Designing an antibody Fv against a DUF2795 domain protein

This site on a DUF2795 domain-containing protein from unclassified Halobacteriales poses a mixed chemical problem. Its helices and loops put charged groups beside hydrophobic ones, so a binder has to cover greasy surface without leaving buried polar atoms unpaired. All structures and binding outcomes here come from computer modelling, not measurement.

Target: MRINDTYDAFEQTYSYPVDRETVIETMGDRTVESPHGTNETIAEILTRAETETYETSRDLCDVFAGHLSDQYIGRKFYDDRGDNVGTTPNTRT

Starting Fv: VH: EVQLVQSGAEVKKPGSSVKVSCKASGYNFRRAVDSWVRQAPGQGLEWMGVIFNILSITNYAQKFQGRVTITADESTSTAYMELSSLRSEDTAVYYCARSPLDDGDALHYWGQGTLVTVSS VL: NFMLTQPHSVSESPGKTVTISCTRSSGSIGDGYVQWYQQRPGSAPTTVIYENNKRPSGVPDRFSGSIDSSSNSASLTISGLKTEDEADYYCQSYDISTGSLVFGGGTKLTVL

Folding the sequences together gives this model.
Amino acid sequence: MRINDTYDAFEQTYSYPVDRETVIETMGDRTVESPHGTNETIAEILTRAETETYETSRDLCDVFAGHLSDQYIGRKFYDDRGDNVGTTPNTRT
Amino acid sequence: EVQLVQSGAEVKKPGSSVKVSCKASGYNFRRAVDSWVRQAPGQGLEWMGVIFNILSITNYAQKFQGRVTITADESTSTAYMELSSLRSEDTAVYYCARSPLDDGDALHYWGQGTLVTVSS
Amino acid sequence: NFMLTQPHSVSESPGKTVTISCTRSSGSIGDGYVQWYQQRPGSAPTTVIYENNKRPSGVPDRFSGSIDSSSNSASLTISGLKTEDEADYYCQSYDISTGSLVFGGGTKLTVL
Repeated sequence: MRINDTYDAFEQTYSYPVDRETVIETMGDRTVESPHGTNETIAEILTRAETETYETSRDLCDVFAGHLSDQYIGRKFYDDRGDNVGTTPNTRT
Repeated sequence: EVQLVQSGAEVKKPGSSVKVSCKASGYNFRRAVDSWVRQAPGQGLEWMGVIFNILSITNYAQKFQGRVTITADESTSTAYMELSSLRSEDTAVYYCARSPLDDGDALHYWGQGTLVTVSS
Repeated sequence: NFMLTQPHSVSESPGKTVTISCTRSSGSIGDGYVQWYQQRPGSAPTTVIYENNKRPSGVPDRFSGSIDSSSNSASLTISGLKTEDEADYYCQSYDISTGSLVFGGGTKLTVL
């Protein structure tokens, strides 16, 4: 499925709030198409995030978009720059 | 119907800055990727940079890194490109172009262009 | 980090078929989708092909795109040429190593 199909699925499938475990169980194995031939699953994308509960479909879509890999245009140089609260993956352990 | 309407032509002096606006309608802002492309007189198309609207994440062509700033405003569905330290070689038509997030490397919708003339 | 090379100009008669080439300098042409844009004089570009061979709504089926791995190139083919097809044509691809869009130098099509 493409990114916009994934957003549609997030908006139409769940009653909110919803937890990550439920999303992964129901559609975590679905692949998200990249224009560059390398696809990721919804589970791979969401498990990069620390967020485990989504209050609205907008929250789920934001977490998903924030953890897409760099094969999607506009994502190439995403990193944690300190002040990106709620959208920033932790790049240090 | 998707429309991209850009701000009007500008005449600028060397060393100044220009900010071009691009008001979009007919497509969901958070599902779009907006690029800026310029074309000097008699020349080809040159990509300047992109904004990933949902998170306001930008990527700039190396040539413009440090001189270009691309922003967008969800509340007005308007993208902006600011180019600083203008020189005569920055004289060009500047286009905004919108892509669906699904196909972010293809410029599906184009603004009408904004002529920026840099002269002393 | 790659270039897309197009012929500077091509010409052909109305009703005939023309093909405009777009050759990638390094890496594989198949590593990213190829788009084609038409620009008439004094106008903004419009998209005629995306994702190698797809046409946006309203683009006639006499416009077609293809890629060829053996020549490391893409092609725009316009059959049944009309005088209104006289324009500049640009190919474009995405460079994942830099996150940049790369344009070809453009081809002027003259319909004689």

Numbering runs sequentially along each chain. Binder residues are marked heavy or light, and unmarked residues belong to the target. Each trial is compared with the working design, meaning the best so far.

Trial 1 pairs heavy R30N with light L101F. The arginine forms a salt bridge with D62 beside R58, and the leucine touches I73. Computed binding goes down. Asparagine only grazes Y7 and R58, and phenylalanine finds no lasting partner, so either swap could be responsible.

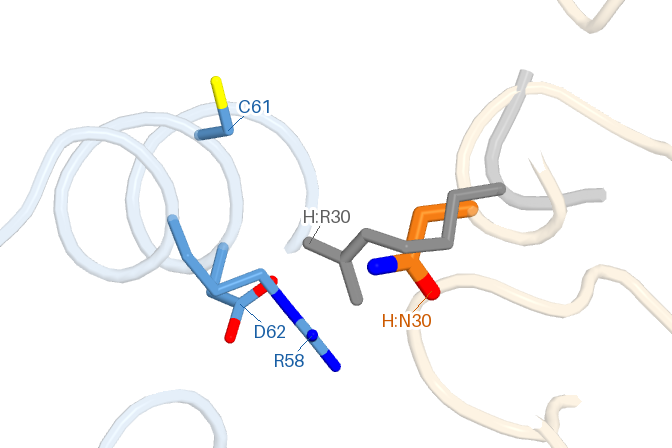
Heavy R30N near target R58, C61 and D62, with the old side chain gray, the new one orange and target residues blue. Here and below, any dashes link polar atoms that lie close in one sampled model; the text counts only contacts that most of the models share.

Trial 2 combines heavy L101V, where leucine touches I3 and Y7, with light G99E, where glycine brushes K76. The result is a predicted gain, and both enter the working design. Valine keeps only I3, while glutamate rests against K76 despite nearby D70. A smaller side chain at the helix, added loop contact, or both may help.

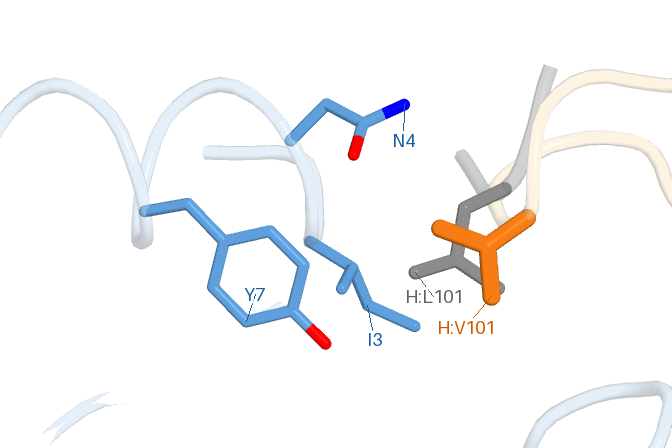
Heavy L101V beside target I3, N4 and Y7.

Trial 3 makes heavy I54D and heavy D102Y. The isoleucine contacts Y7, C61 and A65, while the aspartate hydrogen-bonds to N4 and the backbone of I3 and N4. The variant ranks far lower and cannot be placed reliably. Burying a new charge and losing those hydrogen bonds are both plausible causes.

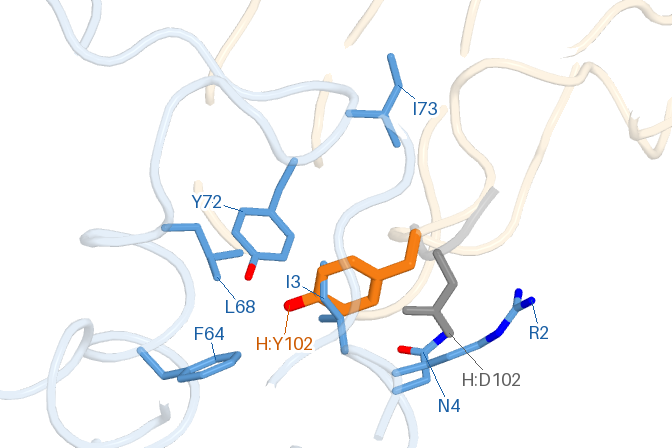
Heavy D102Y laid onto the earlier pose, near target R2, I3 and N4.

Trial 4 tries heavy F52Y and heavy I57Y. The phenylalanine lies against A65, L68 and R75, and the isoleucine skims R75 and K76. A large predicted loss follows. Both tyrosines meet I73 as the binder shifts, suggesting that the original arrangement cannot accommodate their added bulk or polarity.

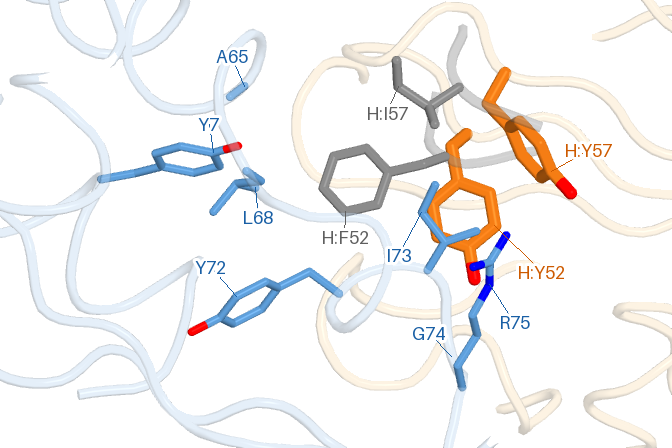
Heavy F52Y and heavy I57Y among target A65, L68, I73 and R75.

Trial 5 is heavy L55R, replacing a leucine that touches D62 and A65. Computed binding drops sharply. Arginine gains a salt bridge to D70 and hydrogen bonds to the G66 and L68 backbone, but the binder moves and heavy I54 leaves C61. The new bonds apparently do not repay the disturbed fit.

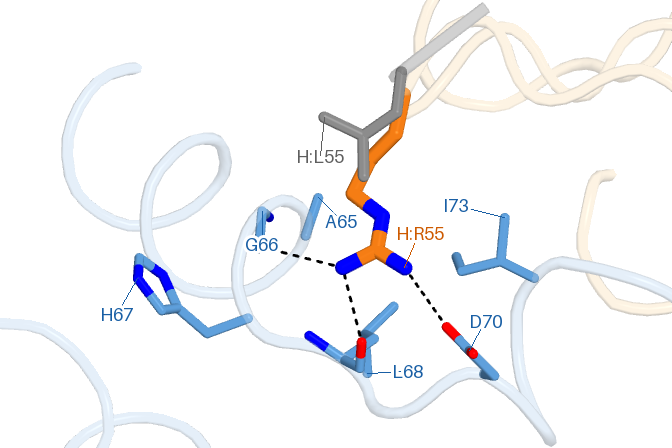
Heavy L55R near target G66, L68 and D70, with the old binder laid onto the new pose.

Trial 6 reverses an earlier swap with heavy V101L, where valine touches I3. It ranks lower, although leucine regains Y7. This isolates valine as the preferred residue, for a reason the contacts do not reveal.

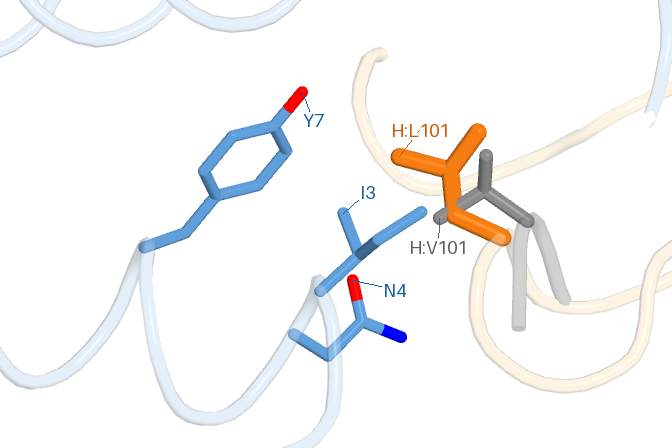
Heavy V101L beside target I3, N4 and Y7.

Trial 7 joins heavy R31S to heavy F52L. The arginine lies along N4 and Y7 and forms salt bridges with D8 and E11, while the phenylalanine meets A65, L68 and R75. The predicted loss is large, leaving no dependable binding geometry. Serine cannot replace the charge and leucine offers less surface, so both may contribute.

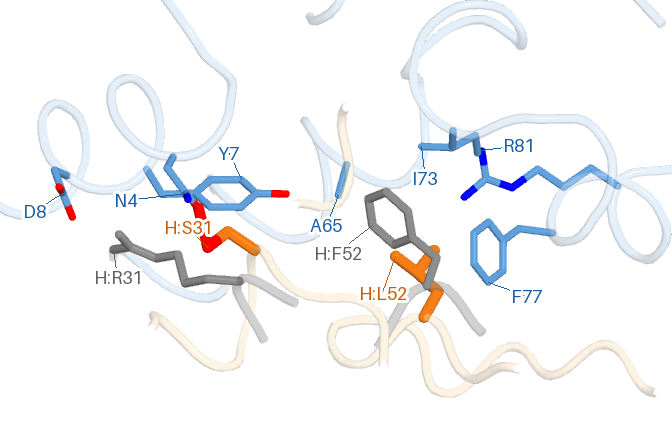
Heavy R31S and heavy F52L with target N4, Y7, D8 and A65.

Trial 8 makes heavy R30E and heavy R31I, replacing the arginine paired with D62 and the one paired with D8 and E11. Computed binding falls steeply. In a different pose, glutamate hydrogen-bonds to Y7 but sits near D62, and isoleucine covers I3, N4 and Y7. The loop probably no longer complements these acidic helices.

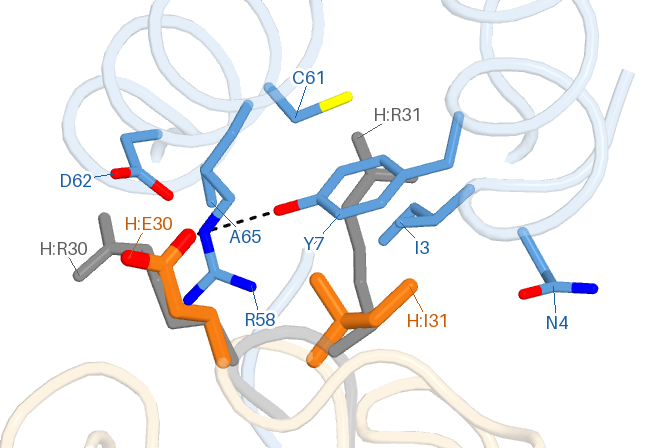
Heavy R30E and heavy R31I near target N4, Y7 and D62, with the old binder laid onto the new pose.

Trial 9 couples heavy R31L, at the partner of D8 and E11, with light E99D, which shortens the glutamate touching K76. This ranks far lower, and its placement is uncertain. Lost salt bridges are a likely cause, though the shorter acid may share the blame.

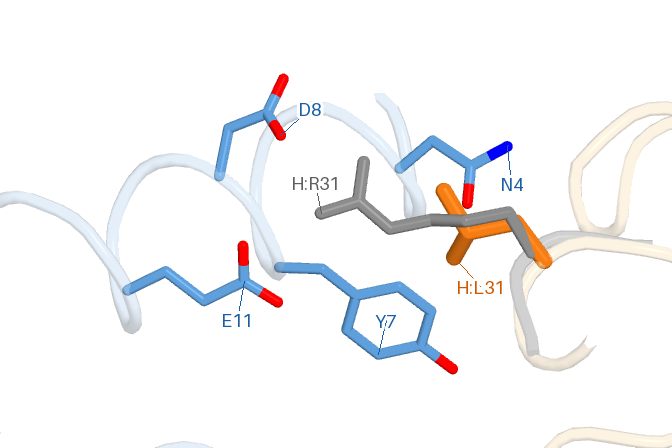
Heavy R31L laid onto the earlier pose, beside target Y7, D8 and E11.

Trial 10 changes that same arginine alone, with heavy R31G. The outcome is a large predicted loss without a trustworthy pose. Removing this side chain is damaging by itself, probably because it both covers Y7 and pairs with the acids, although glycine may also loosen the loop.

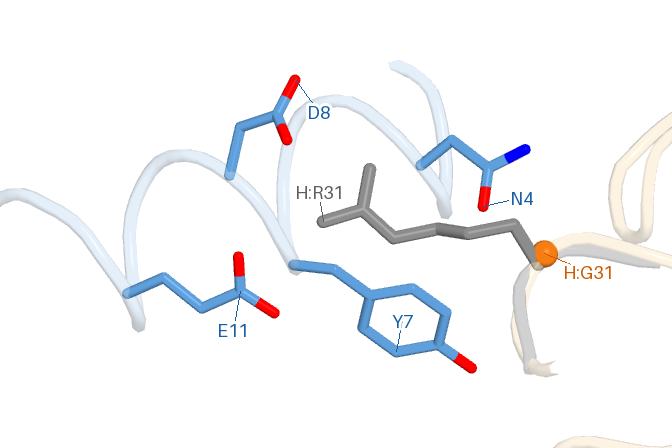
Heavy R31G laid onto the earlier pose, facing target N4, Y7, D8 and E11.

Trial 11, heavy F52N, replaces the ring contacting A65, L68 and R75. Computed binding goes far down. Asparagine touches only G74, which suggests that a small polar group cannot fill this space.

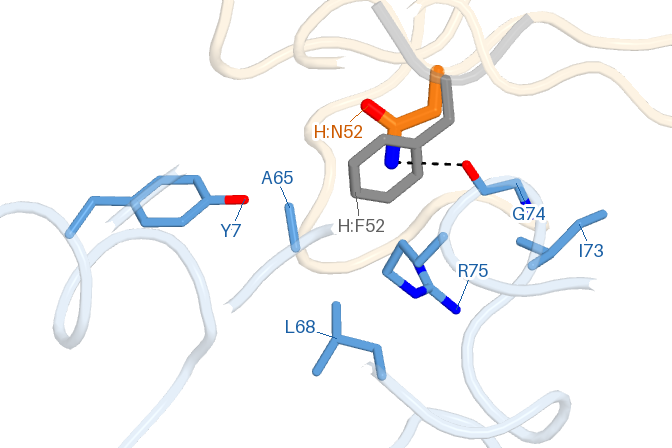
Heavy F52N near target A65, L68, G74 and R75.

Trial 12 is heavy I54Q, at the isoleucine against Y7, C61 and A65. It ranks higher and joins the working design. Glutamine still lies against Y7 and adds hydrogen bonds to Y7, D62 and the C61 backbone. Its neutral amide seems to satisfy polar groups that isoleucine could not.

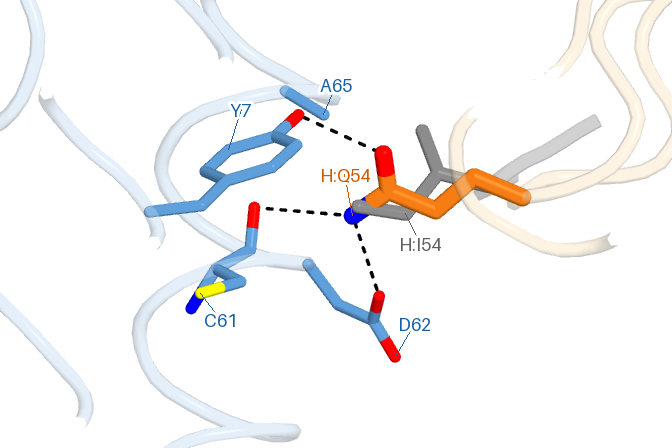
Heavy I54Q among target Y7, C61, D62 and A65.

Trial 13 combines heavy D103S, where aspartate grazes R2, with light Y94L, where tyrosine touches H36. Computed binding goes up, and both are kept. Serine remains marginal, while leucine reaches H36 and I73. As the binder shifts, heavy Y27 hydrogen-bonds to N4, heavy I57 meets Y78 and heavy D105 meets I73. Better overall seating may explain the gain, which neither swap can claim alone.

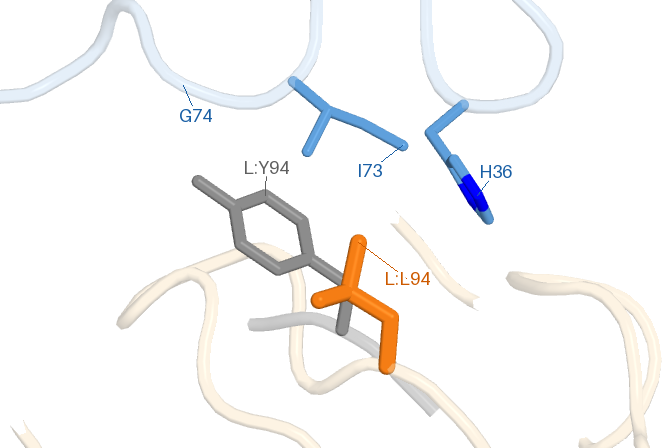
Light Y94L beside target H36, I73 and G74.

Trial 14 tries heavy Y27N and heavy F52Y. The tyrosine hydrogen-bonds to N4, and the phenylalanine now rests on I73 and G74. This brings a predicted loss. Asparagine loses hold of the target, while the new tyrosine keeps the ring's contacts but heavy I57 leaves R75. The missing bond or the added hydroxyl could be responsible.

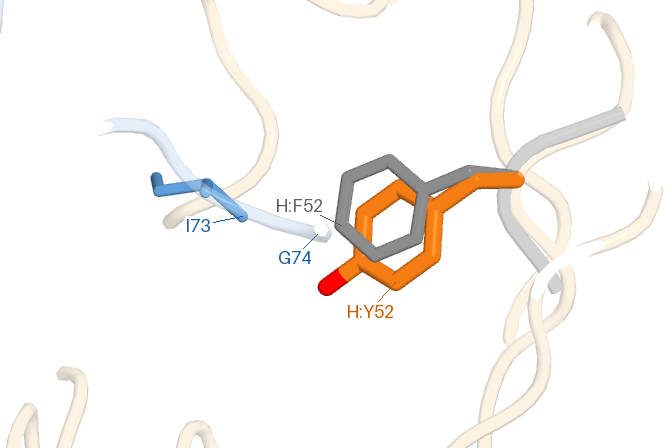
Heavy F52Y against target I73 and G74.

Trial 15 pairs heavy N59Y with light E99Q. The asparagine touches F77, while the glutamate now contacts I73, G74 and K76 and hydrogen-bonds to the G74 and R75 backbone. The pair ranks lower. Tyrosine makes only glancing contacts and glutamine retains just K76, suggesting a looser hold on this loop.

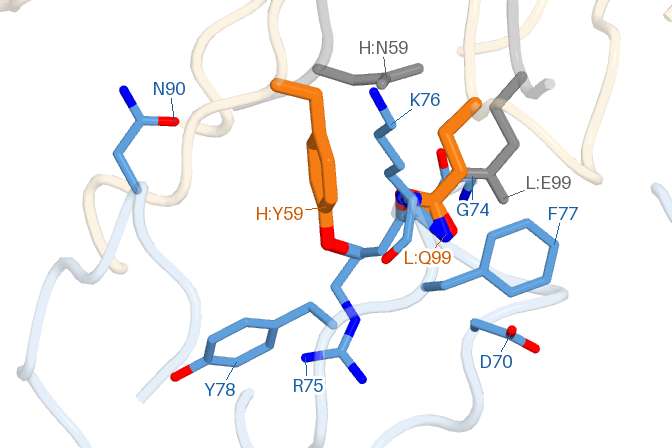
Heavy N59Y and light E99Q along target G74, R75, K76 and F77.

Trial 16 repeats light E99Q at that loop alongside heavy R30W, replacing the arginine beside R58 and D62. Computed binding is about level, and the working design stays. In a shifted pose, tryptophan covers Y7, R58 and C61, while glutamine bonds to the G74 backbone. Added packing may offset the lost salt bridge.

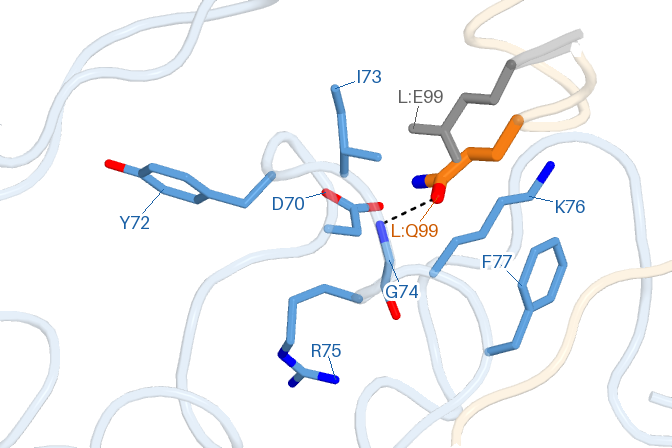
Light E99Q near target G74, K76 and F77.

Trial 17 makes heavy D105S and light E99R. The aspartate hydrogen-bonds to H36 and touches I73, and the glutamate holds the G74 and R75 backbone. The predicted loss is large. Serine merely brushes I73, and arginine hardly reaches K76. Both sets of hydrogen bonds vanish, and the basic loop may also repel arginine.

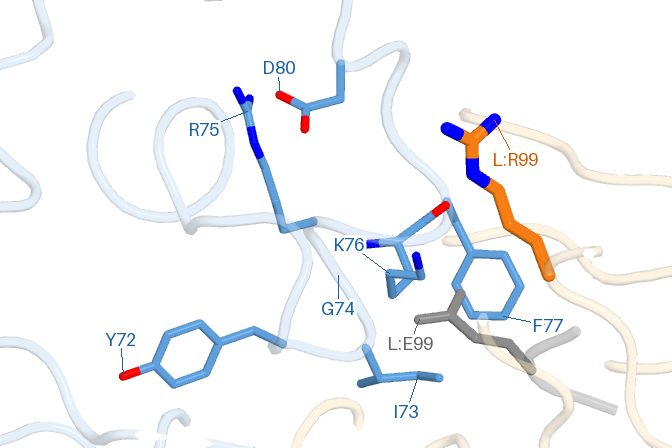
Light E99R beside target I73, G74, R75 and K76.

The best design is the one from trial 13, which ranks far above the start and has a confidently predicted interface. It carries heavy I54Q, heavy L101V, heavy D103S, light Y94L and light G99E.

Final Fv: VH: EVQLVQSGAEVKKPGSSVKVSCKASGYNFRRAVDSWVRQAPGQGLEWMGVIFNQLSITNYAQKFQGRVTITADESTSTAYMELSSLRSEDTAVYYCARSPVDSGDALHYWGQGTLVTVSS VL: NFMLTQPHSVSESPGKTVTISCTRSSGSIGDGYVQWYQQRPGSAPTTVIYENNKRPSGVPDRFSGSIDSSSNSASLTISGLKTEDEADYYCQSLDISTESLVFGGGTKLTVL

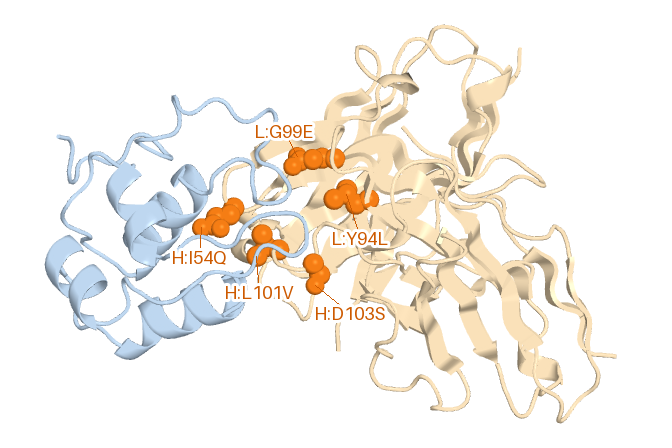
The final complex, with the target pale blue, the binder pale orange and side chains that differ from the start as orange spheres.

On the target's helices, the predictions favor heavy R31 reaching D8 and E11, a neutral amide at heavy 54 bonding to Y7, C61 and D62, and valine over leucine at heavy 101 against I3. They also favor a hydrophobic ring at heavy 52 and leucine over arginine at heavy 55. Single swaps support each of these.

With less certainty, because the swaps came in pairs, they favor light L94 against H36 and I73, and acidic hydrogen-bond acceptors at heavy 102 for N4, heavy 105 for H36 and light 99 for the G74 and R75 backbone. Heavy 30 may accept tryptophan as well as arginine. The changes to avoid are removing heavy R31, making heavy 52 smaller or more polar, and placing arginine at heavy 55 or, probably, light 99.